Designing a minibinder against a Chitinophaga acyltransferase

The surface this binder covers is mostly one helix at the start of the target sequence, which comes from a Chitinophaga acyltransferase. The helix offers a stripe of hydrophobic side chains bordered by lysines and arginines, and a 94-residue minibinder with three helices lies against it. Every structure here, like every gain, loss or tie, is a computational estimate and not a measurement.

Target: MSGLFLNKIANVVANSFHKAGIKRLKFRQLGTGVSIGRPFHCSGEGNISIGEYVYIGPGAKLYGVGGIHIGKGTIIGPDVTIYSANHVFREANYIPYDQRVEVKPVTISENVWIGGNVIIVPGTNIGEGCIVGAGSVVTGSIAPFSIVAGNPAKVIGSRDAAHYTRLKQEDKIYFRAKQLGTL

Starting binder: SLSRDELQEAIIEIFHEVREFMNRIERKEREGGDDEDDIDEEELEMFEDALTEFFYLVQEYRGIPGPPPLSPEIQEFIRVMREYAEEYERRDRR

The predicted pose of the binder on its target:
């Protein structure tokens, strides 16, 4: 007998530990139909809200002490990092920073697509229906339906808002359909 | 939420289910079964769901202080399952 069968069982066991760990995390809010890939790291999970039918790809790191909100239907690619707080360096009593922490909540609205290897810095607000190009570093406030990319990320285009609104009204939200088996 | 006694009862109930699945796996391996798929994908999904609930309840039980500890049989099963997961993760990184 090859080791392929035992590898299947070992993978199932590893996934079961991961899912049990996720279930035990006390998120401020965790919506139905959420999928979080393995591995996953978070802190401050009591300040993290995740809406329904959100997909979070493997390798995510959510530093939630300052607050993180992820709106329903949002899809996050692999290896995305979200920071919600900074150390204080201005007027600090030590170098490179002191013991103080400045919290700045991050908000990602509904039906956003965040590409892989994106870094989201404290205080970022990403509007509904935005697309964030892979490898971007996102800061500030991004208007709804924007397409952004780069470091720092800049607006490079926009979605057709009427087309988006029509699909949303018809409940044609991709990951929801996938989780419900209605694709 | 479940009391400590309720958690223990739920753990024992699910433990019998997941142990039986593993016993079937071990029997098939010992008998040298010819093939790759004596267990279908639906059965694997059910097993994953049961294991997930089992590990979740164990974590909840251990988070409530006090005796008794989980039975030796359950503790050994968890140890073996942890070894499976750790070996898989080592191979996956290679």
């Amino acid at each position: 007998m090859s080791g392929l069968f035992l590898n299947k069982i070992a993978n199932v066991v590893a996934n079961s530990f991961h899912k049990a760990g996720i279930k035990r995390l006390k998120f401020r809010q965790l919506g139905t139909g959420v999928s979080i890939g393995r591995p996953f790291h978070c802190s401050g999970e009591g300040n993290i809200s995740i809406g329904e039918y959100v997909y979070i790809g493997p390798g995510a790191k959510l530093y939630g002490v300052g607050g993180i909100h992820i709106g329903k239907g949002t899809i996050i690619g692999p290896d995305v990092t979200i920071y919600s707080a900074n150390h204080v360096f201005r007027e600090a009593n030590y170098i490179p920073y002191d013991q103080r922490v400045e919290v700045k909540p991050v908000t990602i609205s509904e039906n956003v697509w965040i590409g892989g290897n994106v870094i989201i810095v404290p205080g970022t607000n990403i509007g509904e229906g935005c697309i964030v190009g892979a490898g971007s570093v996102v800061t500030g406030s991004i208007a709804p339906f924007s397409i952004v990319a780069g470091n720092p990320a800049k607006v490079i285009g926009s979605r057709d808002a009427a087309h988006y609104t029509r699909l949303k009204q018809e409940d044609k939200i991709y990951f929801r359909a996938k989780q419900l088996g209605t694709l | 939420s479940l009391s400590r006694d309720e958690l223990q009862e739920a753990i024992i109930e699910i433990f019998h289910e997941v142990r039986e699945f593993m016993n079937r796996i071990e029997r098939k391996e010992r008998e040298g079964g010819d093939d790759e798929d004596d267990i279908d994908e639906e059965e694997l999904e059910m097993f994953e769901d049961a294991l997930t609930e089992f590990f979740y309840l164990v974590q909840e039980y251990r988070g409530i202080p006090g005796p008794p500890p989980l039975s030796p049989e359950i503790q050994e099963f968890i140890r073996v399952m942890r070894e499976y997961a750790e070996e898989y993760e080592r191979r996956d990184r290679r």

Each trial changes the best binder so far, the incumbent, and is judged against it. Changes carry forward only when the variant becomes the new incumbent.

Trial 1 makes T52→W and Y56→T in helix 2, where T52 rests against target S16, K19 and A20, and Y56 against target A20, K23 and R24. The pair greatly weakens predicted binding. The variant cannot be placed reliably on the target, so there are no new contacts to read. Tryptophan may be too bulky for its site, or threonine too short to replace the ring.

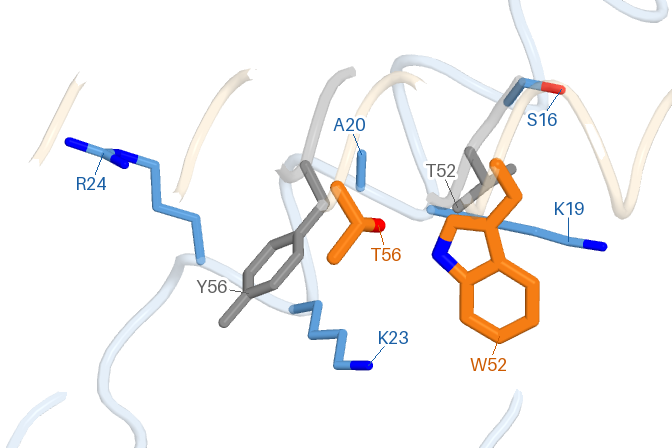
T52→W and Y56→T near target S16, K19, A20, K23 and R24, with old side chains gray, new ones orange and target residues blue. Dashes in these pictures mark polar contacts in a single prediction; a bond that most other predictions lack is treated as absent in the text.

Trial 2 combines E36→V, at a loop residue that grazes target F5, with Q59→N, at a helix 2 residue lying against target R24. Per the model, this probably impairs recognition severely. V36 meets target L4 and F5, and binder E29 gains a hydrogen bond to the backbone of target S2, but the shorter N59 loses R24. That loss or a rearranged loop could be responsible.

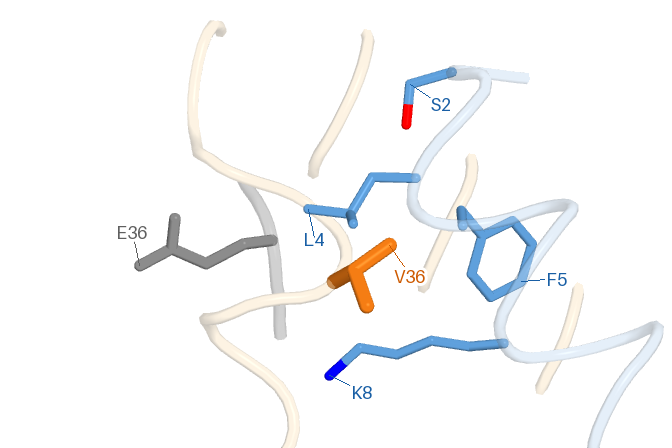
E36→V beside target S2, L4, F5 and K8.

Trial 3 makes Y88→D and R91→P in helix 3. Y88 touches target A10, N11 and R38 and hydrogen-bonds to N11, while R91 hydrogen-bonds to target N7. The bottom line is that predicted binding is essentially unaffected. D88 sits against target A10, N11 and A14 and forms a salt bridge with R38, whereas P91 lets go of N7. A gain and a loss may cancel, or both may be small.

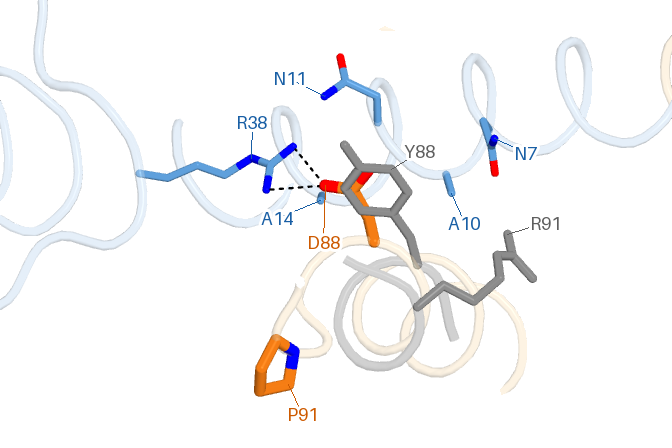
Y88→D and R91→P with target N7, A10, N11, A14 and R38.

Trial 4 pairs F55→I in helix 2 with E87→R in helix 3. F55 contacts target S16 and F17, and E87 has no lasting contact. The variant is predicted to be better able to bind, and it becomes the incumbent with both changes. I55 keeps the old partners and adds target A20, while R87 stays off the target. A compact branched side chain plausibly fits this helix face better than a ring, though an indirect contribution from R87 cannot be excluded.

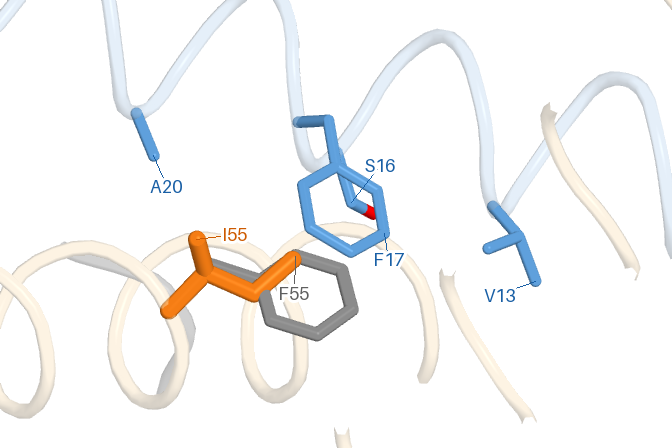
F55→I among target V13, S16, F17 and A20.

Trial 5 tries Q8→A, at a helix 1 position outside the interface, and L51→A, in helix 2 against target V13 and S16. The prediction is a large regression from the incumbent. A51 only brushes S16, and although binder E48 settles against target K19, binder M22 loses target I9 and binder Y56 loses target A20. The likeliest explanation is a cavity where leucine filled the hydrophobic center.

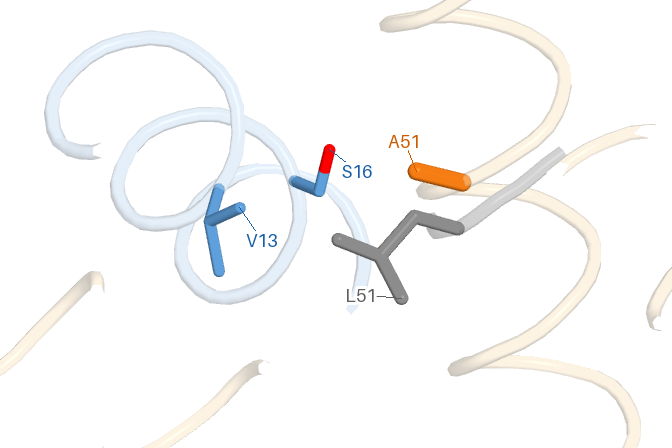
L51→A opposite target V13 and S16.

Trial 6 makes I25→W, in helix 1 against target F5 and I9, and Y56→F, against target A20, K23 and R24. Introducing these is expected to lower binding. W25 keeps both partners, but F56 loses A20, binder M22 and Y84 come off target I9, and binder E60 loses its salt bridge to R24. The large indole may wedge its neighbors away from I9, although the missing hydroxyl could also matter.

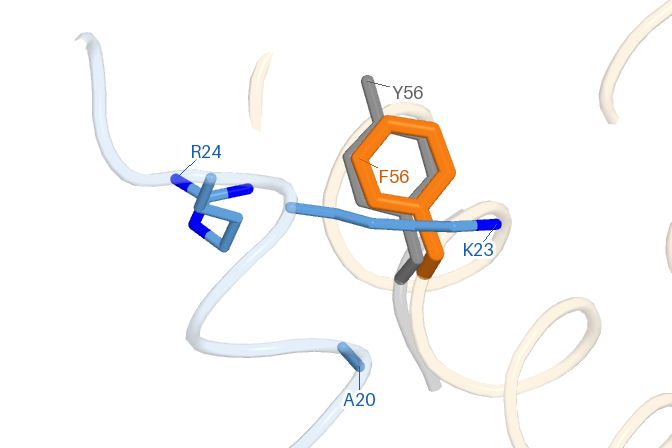
Y56→F alongside target A20, K23 and R24.

Trial 7 combines G63→D, at a helix 2 position with no regular partner, and Y88→D, replacing the ring against target A10, N11 and R38. The pair improves predicted binding, so the incumbent now carries I55, D63, R87 and D88. D63 forms a salt bridge with target R24. D88 forms one with R38, touches target A10, N11 and A14, and hydrogen-bonds to the N11 backbone. Binder Q59 also gains a backbone hydrogen bond to R24, and binder D92 a salt bridge to R38. Surrounding both arginines with acids probably helps, but the credit cannot be divided, and Y88→D brought no net gain alongside P91.

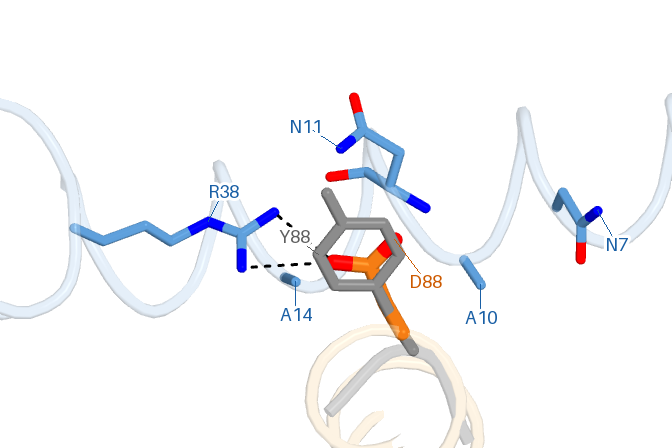
Y88→D facing target N7, A10, N11, A14 and R38.

Trial 8 removes two acids with D34→N and D92→L. D34, in a loop, skims target M1, S2 and F5, and D92, in helix 3, pairs with target R38. According to the model, recognition probably stays intact. N34 has no persistent contact, and L92 hardly reaches R38. The D92 bridge may be dispensable because binder D88 already serves that arginine.

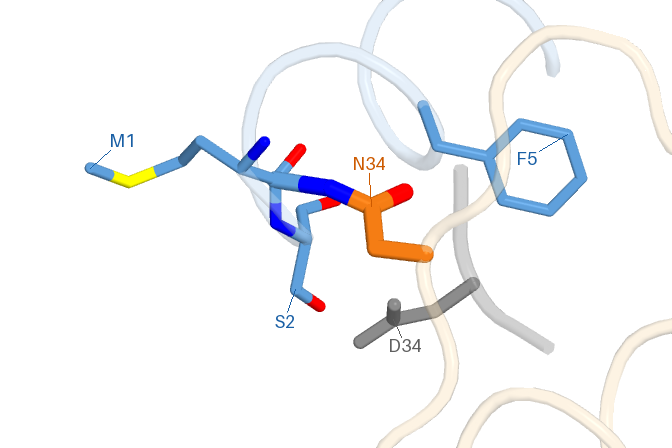
D34→N near target M1, S2 and F5.

Trial 9 makes Q59→A and R82→K. Q59 lies against target R24 and hydrogen-bonds to it through the backbone, while R82, in helix 3, rests on target F17. On balance, computed binding is unaffected. A59 still touches R24 and K82 still touches F17, though the hydrogen bond goes, as does binder D92's bridge to target R38. Lysine's hydrocarbon stem presumably covers the ring much as arginine's does.

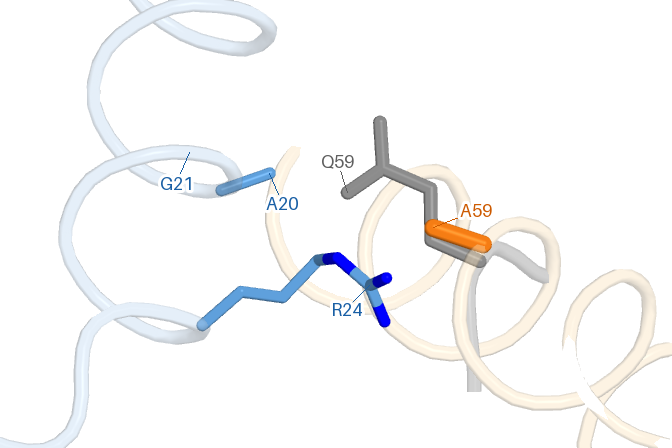
Q59→A with target A20, G21 and R24.

Trial 10 puts Q59→A together with D92→L, altering partners of target R24 and R38 respectively. The model considers this variant about as able to bind as the incumbent. A59 stays against R24, L92 only grazes R38, and binder Y56 slips off target A20. Each arginine keeps other acidic partners, which may cushion the losses.

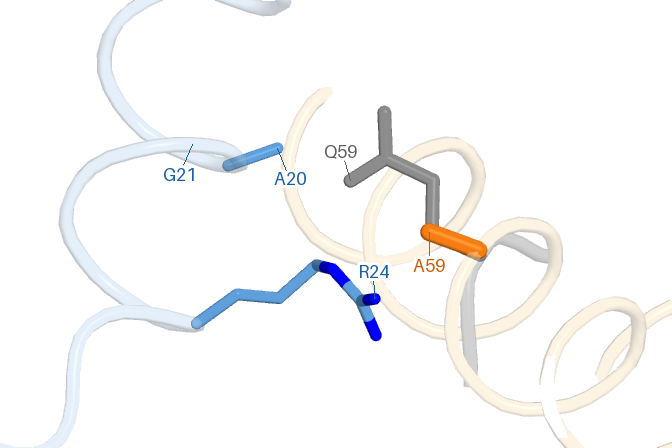
Q59→A next to target A20, G21 and R24.

Trial 11 combines Y56→F, at the ring covering target A20, K23 and R24, with R91→P, at a residue touching target N7. The computed result is no real change from the incumbent. F56 keeps K23 and R24 but not A20, and P91 disengages. Binder Q59's hydrogen bond and binder D92's salt bridge also disappear. The hydroxyl seems optional here, which points toward W25 as the trouble in trial 6, although the incumbent has since changed.

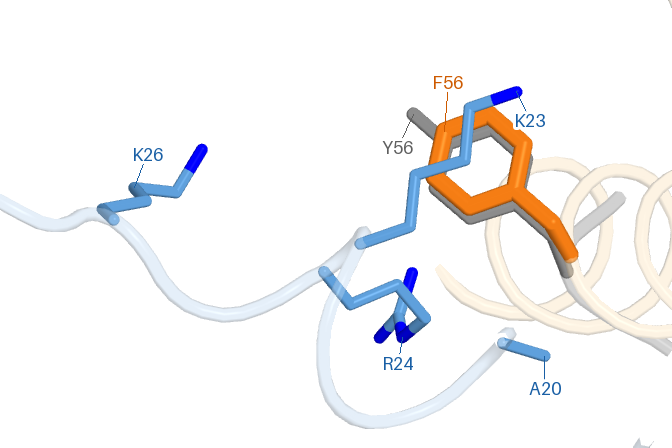
Y56→F with target A20, K23, R24 and K26.

Trial 12 makes Q59→W, beside target R24, and R82→W, on target F17. Introducing both tryptophans is expected to leave binding intact. W59 spreads over target F17, A20 and R24, W82 stays on F17, and binder D92 loses its bridge to target R38. These sites apparently have room for bulk without rewarding it.

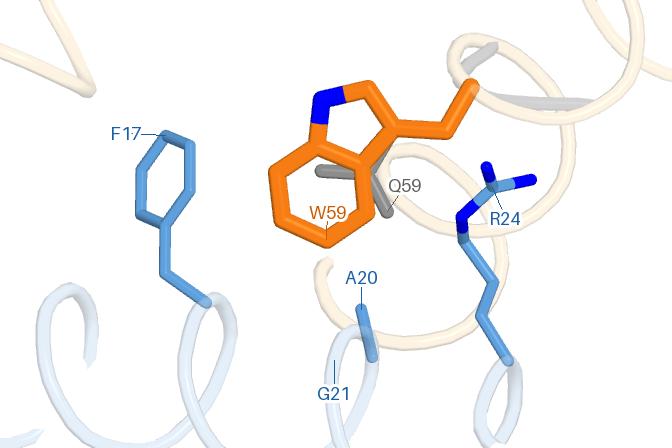
Q59→W among target F17, A20, G21 and R24.

Trial 13 tries E60→L, at a helix 2 acid paired with target R24, and R82→K, on target F17. The pair has no appreciable effect on predicted binding. L60 scarcely meets R24, binder Q59 loses its hydrogen bond there, and K82 holds on to F17. Binder D63 probably supplies enough negative charge for R24.

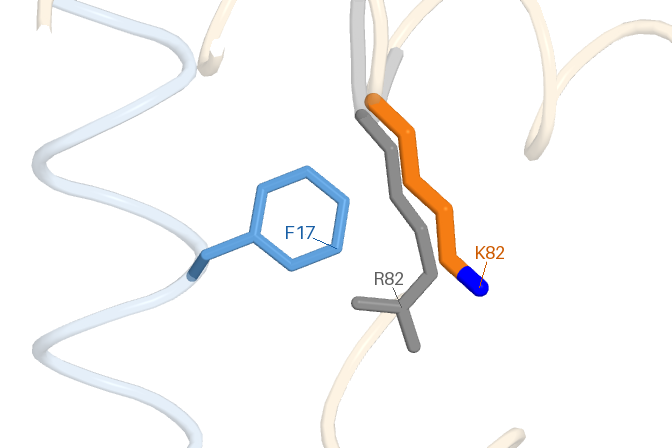
R82→K beside target F17.

Trial 14 makes L51→I, against target V13 and S16, and D88→P, at the acid engaging target A10, N11, A14 and R38. Per the model, recognition probably suffers badly. I51 retains only S16, and P88 has no stable contact. Binder A85 picks up V13, but binder Y56, R91 and D92 lose target A20, N7 and R38 respectively. Proline removes the charge and may distort helix 3, while isoleucine's different branching may leave a gap at V13.

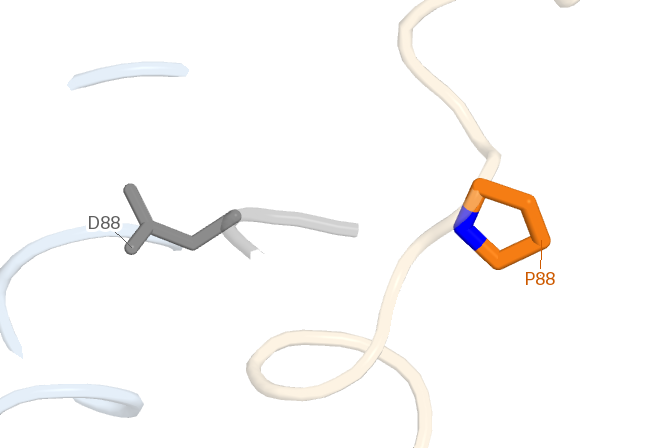
D88→P, with the old binder laid onto the new pose.

Trial 15 makes Y84→F and R91→N in helix 3, where Y84 covers target L6, I9, A10 and V13, and R91 touches target N7. The upshot is about the same predicted binding. F84 keeps all those partners, and N91 hydrogen-bonds to N7. In such a hydrophobic patch, the ring likely matters more than its hydroxyl.

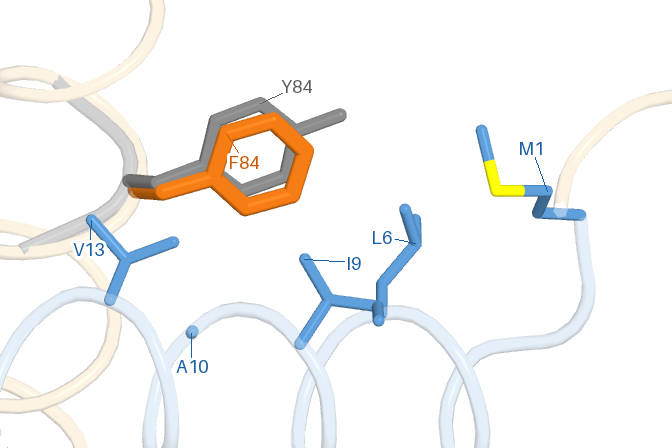
Y84→F near target M1, L6, I9, A10 and V13.

Trial 16 makes E48→Y and E60→Y in helix 2. E48 touches target V12, makes a backbone hydrogen bond to target S16 and pairs with target K19, while E60 pairs with target R24. The variant is predicted to be far less able to bind. No trustworthy arrangement of the complex emerges, so contacts cannot explain it. Since position 60 tolerated leucine, losing E48 is the stronger suspect, though tyrosine could be too bulky at either site.

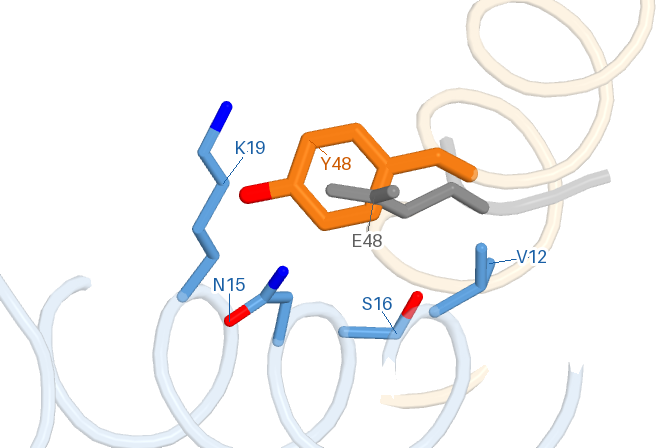
E48→Y with target V12, N15, S16 and K19.

Trial 17 combines Y56→L, against target A20, K23 and R24, with D88→Y, at the acid touching target A10, N11 and A14 and bridging to R38. This registers as a predicted regression from the incumbent. Both new residues keep the same neighbors, but Y88 cannot form the salt bridge. Binder E53 and E60 also lose their bridges to K23 and R24, and binder Q59 loses its hydrogen bond. Poorer charge pairing at both sites is a reasonable explanation, with neither change isolated.

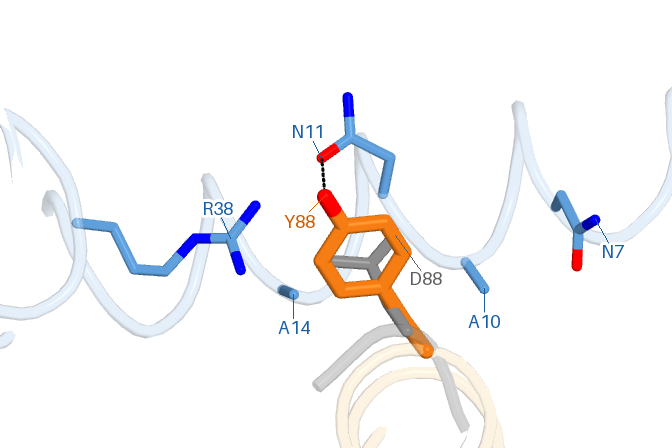
D88→Y opposite target N7, A10, N11, A14 and R38.

The best design overall is the incumbent from trial 7, carrying F55→I, G63→D, E87→R and Y88→D. It is predicted to bind far better than the starting binder, and its interface is modelled with confidence.

Final binder: SLSRDELQEAIIEIFHEVREFMNRIERKEREGGDDEDDIDEEELEMFEDALTEFIYLVQEYRDIPGPPPLSPEIQEFIRVMREYAERDERRDRR

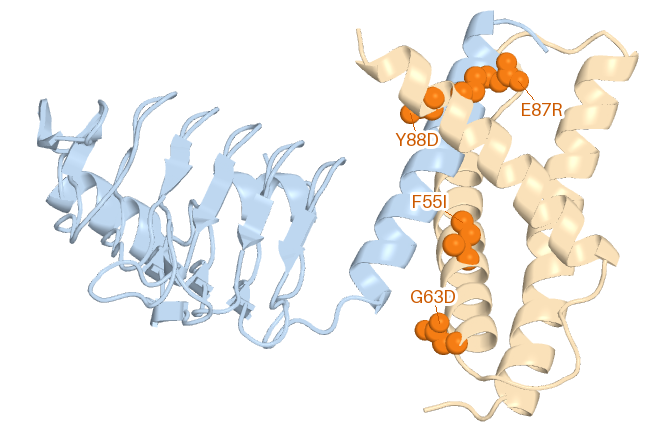
The whole final complex, with the target pale blue, the binder pale orange and side chains that differ from the start shown as orange spheres.

The predictions favor a close hydrophobic fit along the target helix, with acids facing the basic residues around it. Because changes came in pairs, preferences at single positions are inferences. In the center, the binder does best with leucine at 51 against target V13 and S16, isoleucine at 55 against target F17 and A20, and a tyrosine or phenylalanine ring at 56 and 84. Binder F47, M81 and A85 extend this surface but are untested.

Around the edge, the favored design pairs binder E41 with target K8, E48 with K19, E53 with K23, D63 with R24 and D88 with R38. The additional acids at binder positions 60 and 92 look individually expendable, and 82 and 91 accept varied side chains. Position 59 takes alanine or tryptophan, so length alone cannot explain the poor showing of the asparagine variant. The predictions argue against shrinking or rebranching binder L51, putting large rings at 25, 48 or 52, giving up the ring at 56, and replacing the acid at 88 with proline or tyrosine.